The target was a type II toxin-antitoxin system HicA family toxin from a Verrucomicrobiota bacterium.

Target sequence: MRTLPEISGNALVTCLCRHWDYHLIKQIGHHVRLETVNPRFQRLTIPVREKVTVELLMLILKSVAAHKRVEINQLLETL

Starting antibody Fv, numbered sequentially along each chain: VH: EVQLQESGPSLVKPSQTLSLTCSVTGDSVTSNYWNWIRKFPGNKLEYMGYIDPLGDTSYNPSLESRISITRDTSKNQYYLQLNSVTTEDTATYFCARSILLRYLDYWGQGTTLTVSS VL: QAVVTQESALTTSPGETVTLTCRSSTGAFSLFYTVNWVQEKPDHLFTGLIGGTTNRIPGVPARFSGSLIGDKAALTITGAQTEDEAIYFCALSYNGVFVFGGGTKLTVL

Folding the sequences together gives this model.
């Protein structure tokens, strides 16, 4: 089992925007919509009121890694 | 290489519905954000709303009760509908592309609409 | 409700550096609140210059740059040219819409 960091939704949003070319579009209730066009259009929805559960964090990281064609460890290094 | 062109009536009567078309070449209406913006007499710009790559829309709250933005992917066009117009809707209407609401890069030439009896 | 404020007019001369500013009532610009700069020339000719506060749109001359100065966004024209005489709008990207400033008329004499 891989050990994932405890991270807030806001910290995850900041990481993805600062390091992985995602951009904030708007907040919808307790969620933030992020989008990227690199390499193609992708939309993510990230909860921002509280810490992201380990399950949700892994789902998001897997989706980002597949889309950006990188390994999950590369994402983890920027959190 | 991306070009946008507005078309529609130049005169509409009060209480009618304004309908405008934006024809797009050099990009797909499913690939980016497609915006409507208007410029009033007196040179003030008002953002009206967009349709996004997934077909979702977002509108200026001041217009939300009257506005609809749609698209036709087979014609590569998107549309503005503004209901119940008054003389205060007299403006030049522009379509414009944006990438992720961050790069408002290509604009149409604008089409002037007068609302008058 | 966001209000975006710009200088109403500025005058410069060919070859000089001029800076236009843009301020938002929502506070400092951030990852969520970015700025576009657009240029309007006569006959409603609008073109984008800067997006994401600092990023020059492809094809825009290198003399145009975007930056932050304190709590303001800035458009700097380094070595202004006579064809740069235009109206410049900033547009704040704010929670799913754009909010435009009133525009700055730049005169190049």
């Amino acid at each position: 089992m891989r050990t994932l960091p405890e991270i807030s939704g806001n910290a995850l949003v900041t990481c993805l925007c600062r390091h992985w070319d995602y951009h904030l579009i708007k907040q919808i209730g307790h969620h933030v919509r992020l989008e990227t066009v690199n390499p193609r259009f992708q939309r993510l929805t990230i909860p921002v009121r509280e810490k992201v559960t380990v399950e949700l964090l892994m789902l998001i990281l897997k989706s980002v890694a597949a889309h950006k064609r990188v390994e999950i460890n590369q994402l983890l290094e920027t959190l | 290489e991306v070009q946008l062109q507005e078309s529609g009536p130049s005169l509409v009567k009060p209480s009618q519905t304004l309908s405008l078309t934006c024809s797009v070449t050099g990009d797909s209406v499913t690939s980016n954000y497609w915006n409507w913006i208007r410029k009033f007499p007196g040179n003030k710009l008002e953002y009206m709303g967009y349709i996004d790559p997934l077909g979702d829309t977002s509108y200026n709250p001041s217009l939300e009760s009257r506005i609809s933005i749609t698209r036709d992917t087979s014609k590569n066009q998107y549309y503005l509908q503004l209901n119940s117009v008054t003389t205060e809707d007299t403006a030049t209407y522009f379509c414009a592309r944006s990438i992720l609401l961050r790069y408002l890069d290509y604009w149409g030439q604008g089409t002037t609409l007068t609302v008058s009896s | 409700q966001a209000v975006v404020t710009q200088e109403s007019a500025l005058t410069t001369s060919p070859g000089e550096t001029v800076t236009l500013t843009c301020r938002s009532s929502t506070g400092a610009f951030s990852l969520f609140y970015t700025v576009n700069w657009v240029q309007e020339k006569p006959d409603h000719l609008f073109t984008g210059l800067i997006g994401g506060t600092t990023n020059r749109i492809p094809g825009v001359p290198a003399r145009f740059s975007g930056s932050l100065i304190g709590d303001k966004a800035a458009l700097t024209i380094t070595g202004a040219q006579t064809e740069d005489e235009a109206i410049y709008f900033c547009a704040l990207s704010y929670n799913g819409v754009f909010v435009f400033g009133g525009g700055t008329k730049l005169t190049v004499l």

All structures and binding outcomes reported here were computed, and none was measured.

The first candidate carried light-chain p.Phe32Arg in CDR-L1, where the phenylalanine lay against target Leu24. Versus the starting design, it was predicted to be a much weaker binder. No reliable pose was obtained, so its contacts could not be assessed. A charged side chain was probably a poor match for the nonpolar surface that the ring had covered.

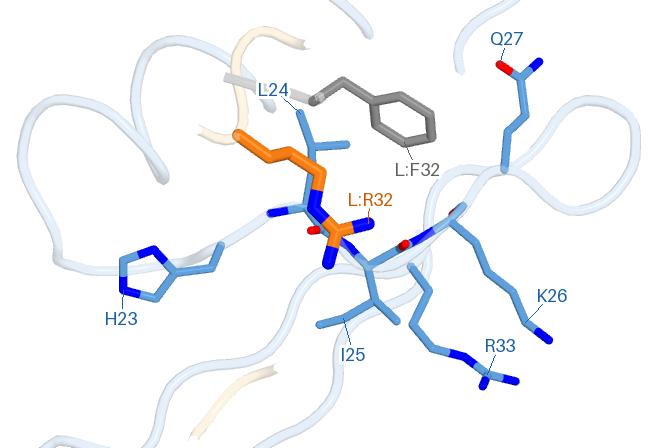
Light-chain p.Phe32Arg, overlaid on the earlier design's pose near target Leu24 and Ile25, with the old side chain in gray, the new one in orange and target residues in blue. In every panel, a dashed line is a polar contact in that particular model; a bond that most other predictions lack is treated as absent in the text.

Heavy-chain p.Asp52Phe replaced a CDR-H2 aspartate that formed a salt bridge with target Arg43 and sat near the like-charged target Glu35. Under this substitution, predicted affinity fell sharply. The ring rested on target Phe41 and Arg43, and heavy-chain Asp56 gained a salt bridge to target Arg33, but heavy-chain Tyr33, Pro53 and Leu54 each lost packing. The missing charge pair and the disturbed neighbors apparently outweighed any relief from repulsion.

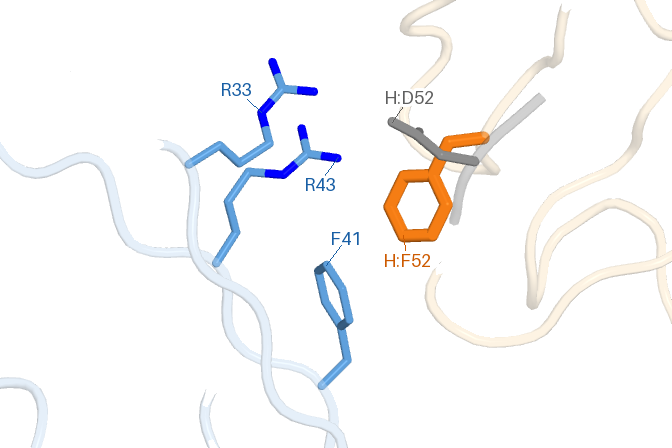
Heavy-chain p.Asp52Phe with target Arg33, Phe41 and Arg43.

In CDR-H3, heavy-chain p.Leu101Gly removed a side chain that only grazed target Ile25. The change amounted to a downgrade in modelled binding. Glycine made no stable contact, heavy-chain Arg102 moved its hydrogen bond from target His23 to the backbone of target Leu24, and light-chain Leu31 came away from target Cys17. Nonpolar bulk here may have helped both to cover Ile25 and to steady the loop.

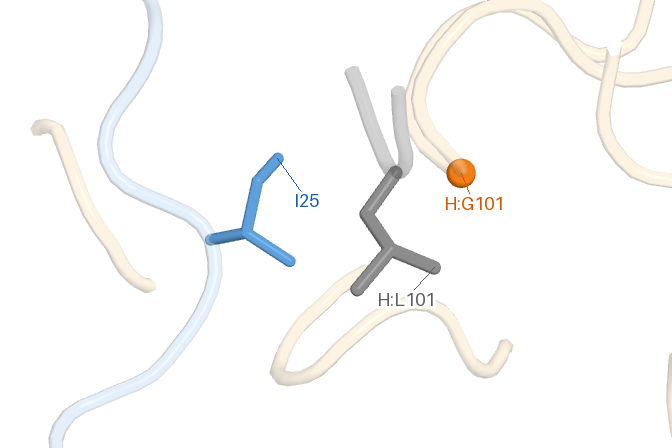
Heavy-chain p.Leu101Gly with target Ile25.

Light-chain p.Asn95Thr was examined next, at a CDR-L3 position in marginal contact with target Ile25, Lys26 and Gln27. Predicted binding was diminished. Threonine still brushed Ile25 and Lys26 but no longer reached Gln27, and heavy-chain Ile99 lost its packing on target Val37. The longer amide of asparagine may have suited this target strand better than a short, branched side chain.

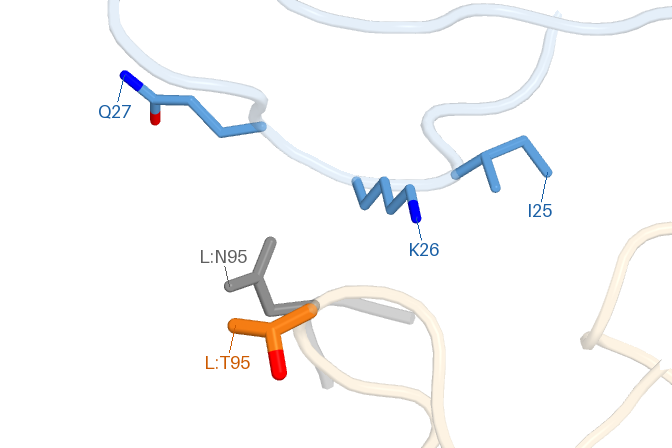
Light-chain p.Asn95Thr with target Ile25, Lys26 and Gln27.

Heavy-chain p.Asp56Val altered a CDR-H2 residue that was salt-bridged to target Arg43. Relative to the working design, still the starting sequence, the candidate was probably the weaker binder. Valine kept only a glancing contact with Arg43. The likely cost was the loss of a negative charge facing this basic part of the target.

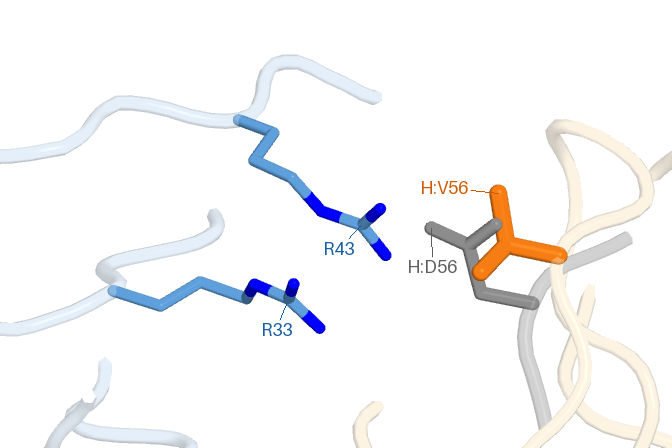
Heavy-chain p.Asp56Val with target Arg33 and Arg43.

Light-chain p.Ser30Gly changed a CDR-L1 serine that had no persistent contact with the target. With this substitution, computed affinity rose, and the candidate became the working design. Glycine also made no lasting contact, although heavy-chain Asp56 gained a salt bridge to target Arg33. Local contacts did not explain the gain. Glycine permits backbone angles that other residues disfavor, which may have let the adjacent light-chain Leu31 and Phe32 settle against the target.

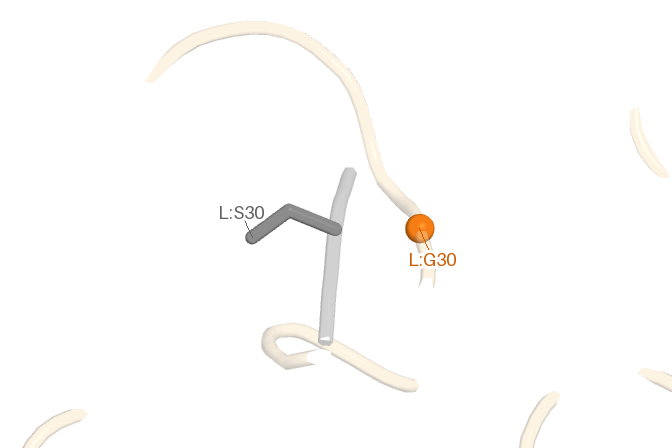
Light-chain p.Ser30Gly, with no target residue close enough to be drawn.

Heavy-chain p.Ser58Asp introduced an acid at a CDR-H2 position where serine had skimmed target Lys26. It proved roughly neutral for predicted binding and was not retained. The aspartate formed a salt bridge with Lys26, while heavy-chain Asp56 lost its bridge to target Arg33. The gain and the loss may have offset each other.

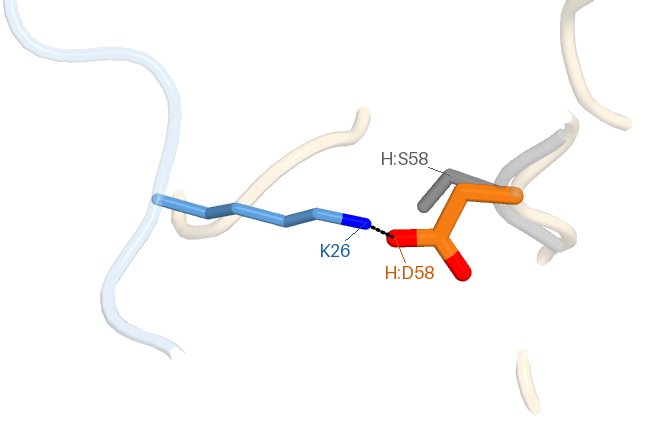
Heavy-chain p.Ser58Asp with target Lys26.

The next candidate tested light-chain p.Phe32Asn. In the working design, this ring packed against target Val13 and Cys17 on a helix and Leu24 on a strand. Modelled binding was greatly reduced. Asparagine touched Leu24 but left the helix uncovered. Together with the arginine result, this suggested that the patch required a large hydrophobic side chain and tolerated polar ones poorly, whether long or short.

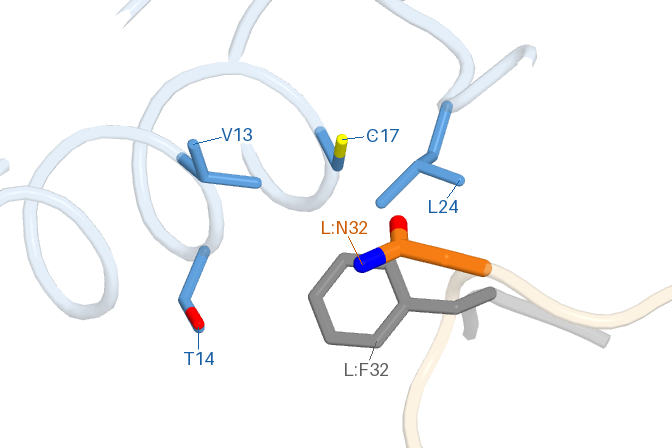
Light-chain p.Phe32Asn with target Val13, Thr14, Cys17 and Leu24.

Heavy-chain p.Leu100Phe enlarged a CDR-H3 residue nestled among target His23, Glu35, Thr36, Val37 and Phe41. Compared with the working design, the candidate was expected to bind far more weakly. The ring reached target Ile25 but lost Phe41. Heavy-chain Tyr33 gained a hydrogen bond to target Arg43, whereas heavy-chain Ile99 left target Val37 and the bridge from heavy-chain Asp56 to target Arg33 disappeared. Leucine probably filled this site already, so that a rigid, larger ring displaced its surroundings.

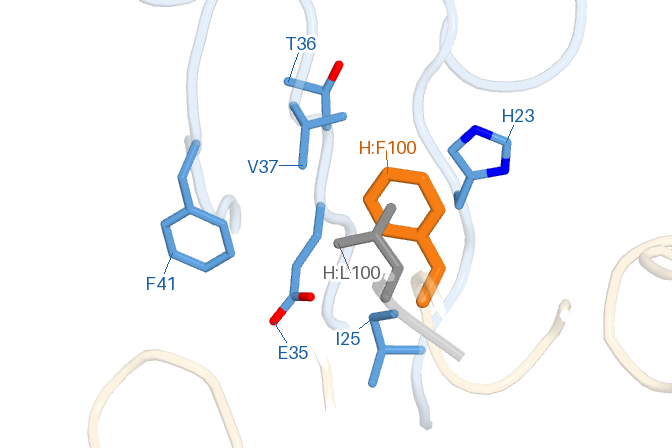
Heavy-chain p.Leu100Phe with target His23, Ile25, Glu35, Thr36, Val37 and Phe41.

Light-chain p.Leu31Trp replaced a CDR-L1 leucine resting on Cys17 and Arg18 of the target helix. Predicted affinity dropped steeply. Tryptophan retained only Cys17, the adjacent light-chain Phe32 lost target Val13 and Cys17, and heavy-chain Asp56 again parted from target Arg33. The bulky indole seemed to have kept the loop from seating on the helix.

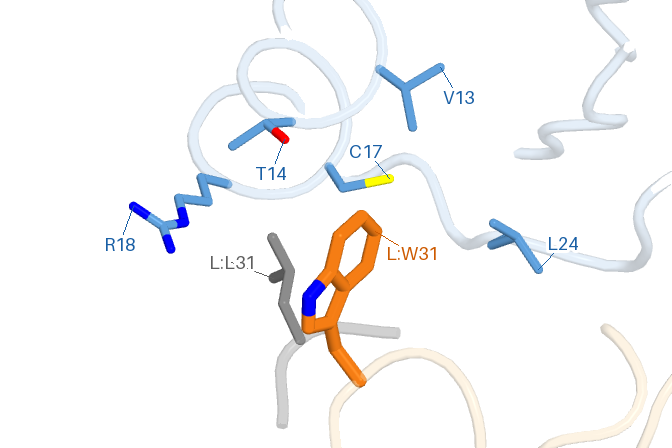
Light-chain p.Leu31Trp with target Val13, Thr14, Cys17, Arg18 and Leu24.

In CDR-H2, heavy-chain p.Leu54Phe exchanged a leucine that packed against target Phe41 and Arg43. This represented a step down in computed binding. Phenylalanine kept the same partners, and heavy-chain Asp52 no longer lay close to target Glu35. Neither observation accounted for the decline, although the flat ring may have fitted less closely than leucine.

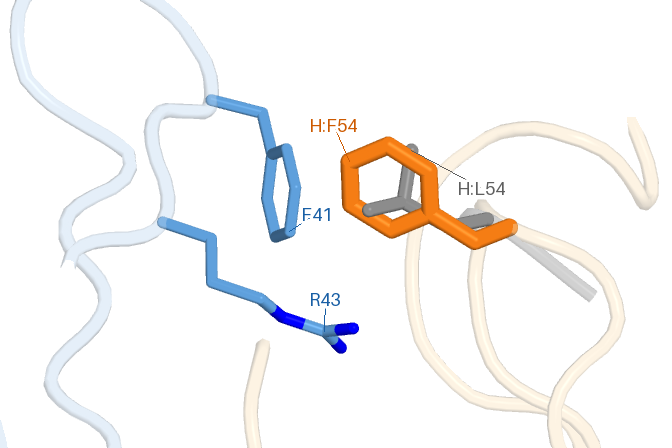
Heavy-chain p.Leu54Phe with target Phe41 and Arg43.

Heavy-chain p.Tyr103Ile was then assessed, at a CDR-H3 position that did not consistently touch the target. Predicted binding was enhanced, and the substitution joined light-chain p.Ser30Gly in the working design. Isoleucine likewise stayed clear of the target, and no contacts changed elsewhere. The benefit was therefore unexplained by the interface, and may have arisen from the shape or internal packing of the loop.

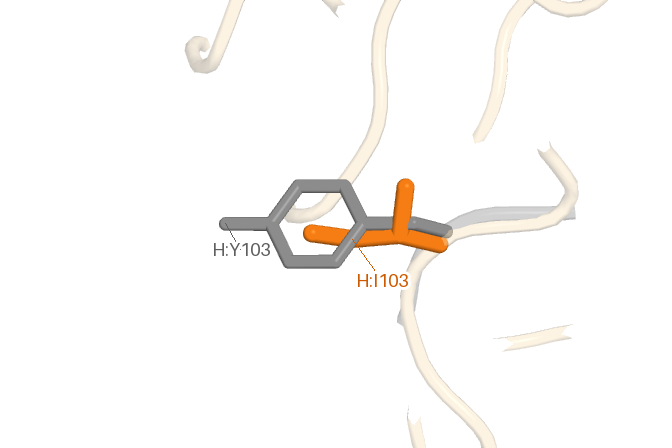
Heavy-chain p.Tyr103Ile, with no target residue near enough to be shown.

Heavy-chain p.Leu101Met returned to the CDR-H3 leucine that lightly touched target Ile25. Against the working design, this candidate was likely the stronger binder, and it was carried forward. Methionine packed against Ile25, and heavy-chain Ser58 gained a hydrogen bond to target Lys26, while heavy-chain Arg102 lost its hydrogen bond to target His23. The longer, flexible side chain probably reached a hydrophobic surface that leucine had only approached and glycine had left bare.

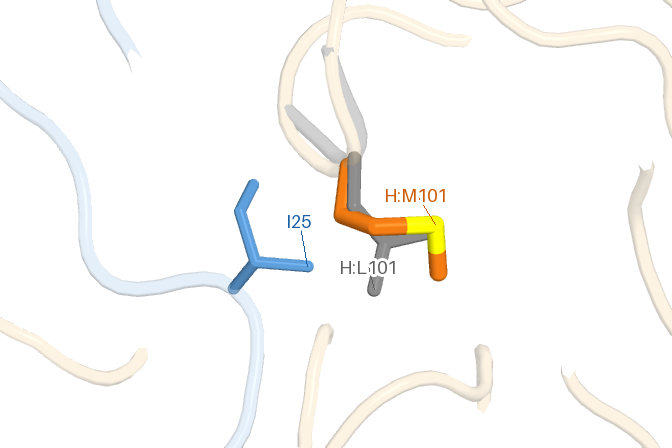
Heavy-chain p.Leu101Met with target Ile25.

Heavy-chain p.Asp56Glu lengthened the CDR-H2 acid that by then bridged target Arg33 and Arg43. Modelled affinity held about steady, and aspartate was kept. Glutamate preserved those salt bridges. Heavy-chain Arg102 regained its hydrogen bond to target His23 and light-chain Leu31 reached target Thr14, but heavy-chain Asp52 lost a bridge to Arg33. Taken with the valine result, this implied that charge mattered more than length at this position.

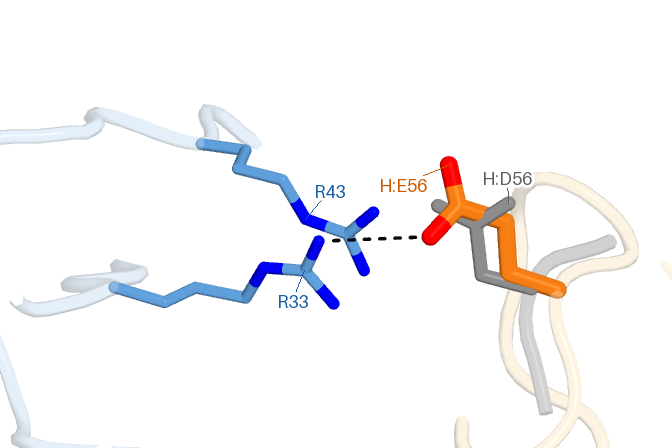
Heavy-chain p.Asp56Glu with target Arg33 and Arg43.

Light-chain p.Gly96Leu added a side chain to a CDR-L3 residue whose backbone was hydrogen-bonded to that of target Ile25. The result was a large setback for predicted binding. Leucine packed on target Lys26, but the backbone bond was gone, and heavy-chain Asp52 and Asp56 lost their bridges to target Arg33. New contacts from heavy-chain Tyr33 to target Arg43 and from light-chain Leu31 to target Leu24 did not compensate. Glycine probably allowed the close approach needed to pair with the target strand.

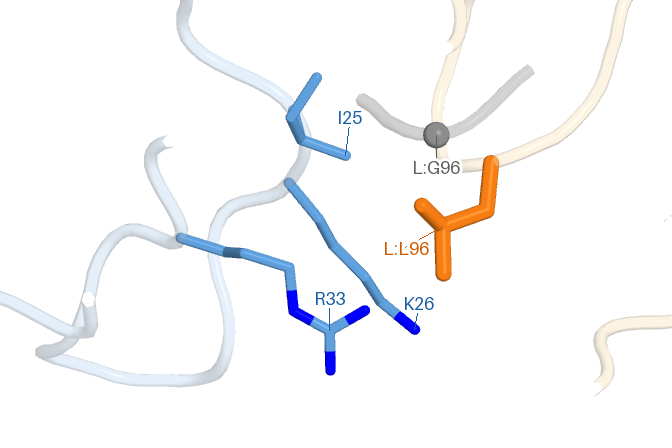
Light-chain p.Gly96Leu with target Ile25, Lys26 and Arg33.

Light-chain p.Tyr33Phe removed the hydroxyl from a CDR-L1 residue in faint contact with target Leu24. Computed binding was essentially unaffected, and the substitution was not adopted. Phenylalanine made no sustained contact with the target, suggesting that the hydroxyl and the faint contact had contributed little.

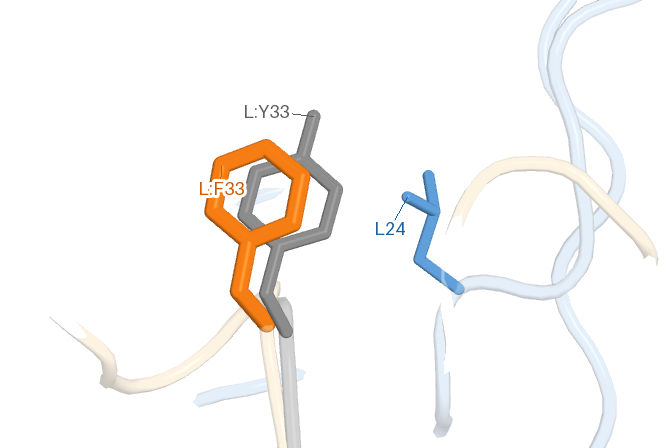
Light-chain p.Tyr33Phe with target Leu24.

The best design overall combined heavy-chain p.Leu101Met/p.Tyr103Ile with light-chain p.Ser30Gly. It was predicted to bind far better than the starting design, and its interface was modelled with confidence.

Final sequence: VH: EVQLQESGPSLVKPSQTLSLTCSVTGDSVTSNYWNWIRKFPGNKLEYMGYIDPLGDTSYNPSLESRISITRDTSKNQYYLQLNSVTTEDTATYFCARSILMRILDYWGQGTTLTVSS VL: QAVVTQESALTTSPGETVTLTCRSSTGAFGLFYTVNWVQEKPDHLFTGLIGGTTNRIPGVPARFSGSLIGDKAALTITGAQTEDEAIYFCALSYNGVFVFGGGTKLTVL

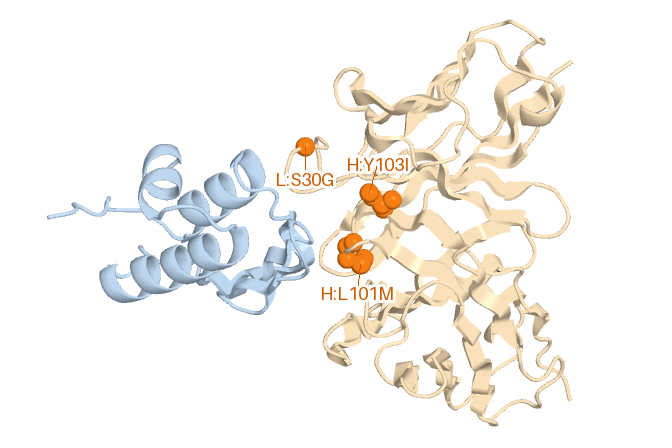
The final complex, with the target in pale blue, the binder in pale orange and the side chains that differ from the start as orange spheres.

Overall, the predictions favored closely fitted hydrophobic side chains at the main packing sites. Light-chain Phe32 covered target Val13, Thr14, Cys17 and Leu24, with light-chain Leu31 beside it on target Cys17 and Arg18. Heavy-chain Leu100 occupied the site between target His23 and Phe41, heavy-chain Leu54 lay on target Phe41 and Arg43, and methionine was the preferred residue tested at heavy-chain 101, against target Ile25. Untested positions completed this surface, with heavy-chain Tyr33 on target Glu35, heavy-chain Pro53 on target Phe41, heavy-chain Ile99 on target Val37 and heavy-chain Arg102 on target His23.

The predictions also favored acids at heavy-chain 52 and 56, facing target Arg33 and Arg43, with either aspartate or glutamate serving at 56. Along the target strand, they favored light-chain Gly96 and Asn95, which in the final design hydrogen-bonded to the backbone of target Ile25 and Gln27, respectively. Away from direct contact, light-chain Gly30 and heavy-chain Ile103 were preferred. The models disfavored polar residues at light-chain 32, aromatic replacements for light-chain Leu31 or heavy-chain Leu54 and Leu100, nonpolar replacements for the CDR-H2 acids, loss of the side chain at heavy-chain 101, and added bulk at light-chain 96.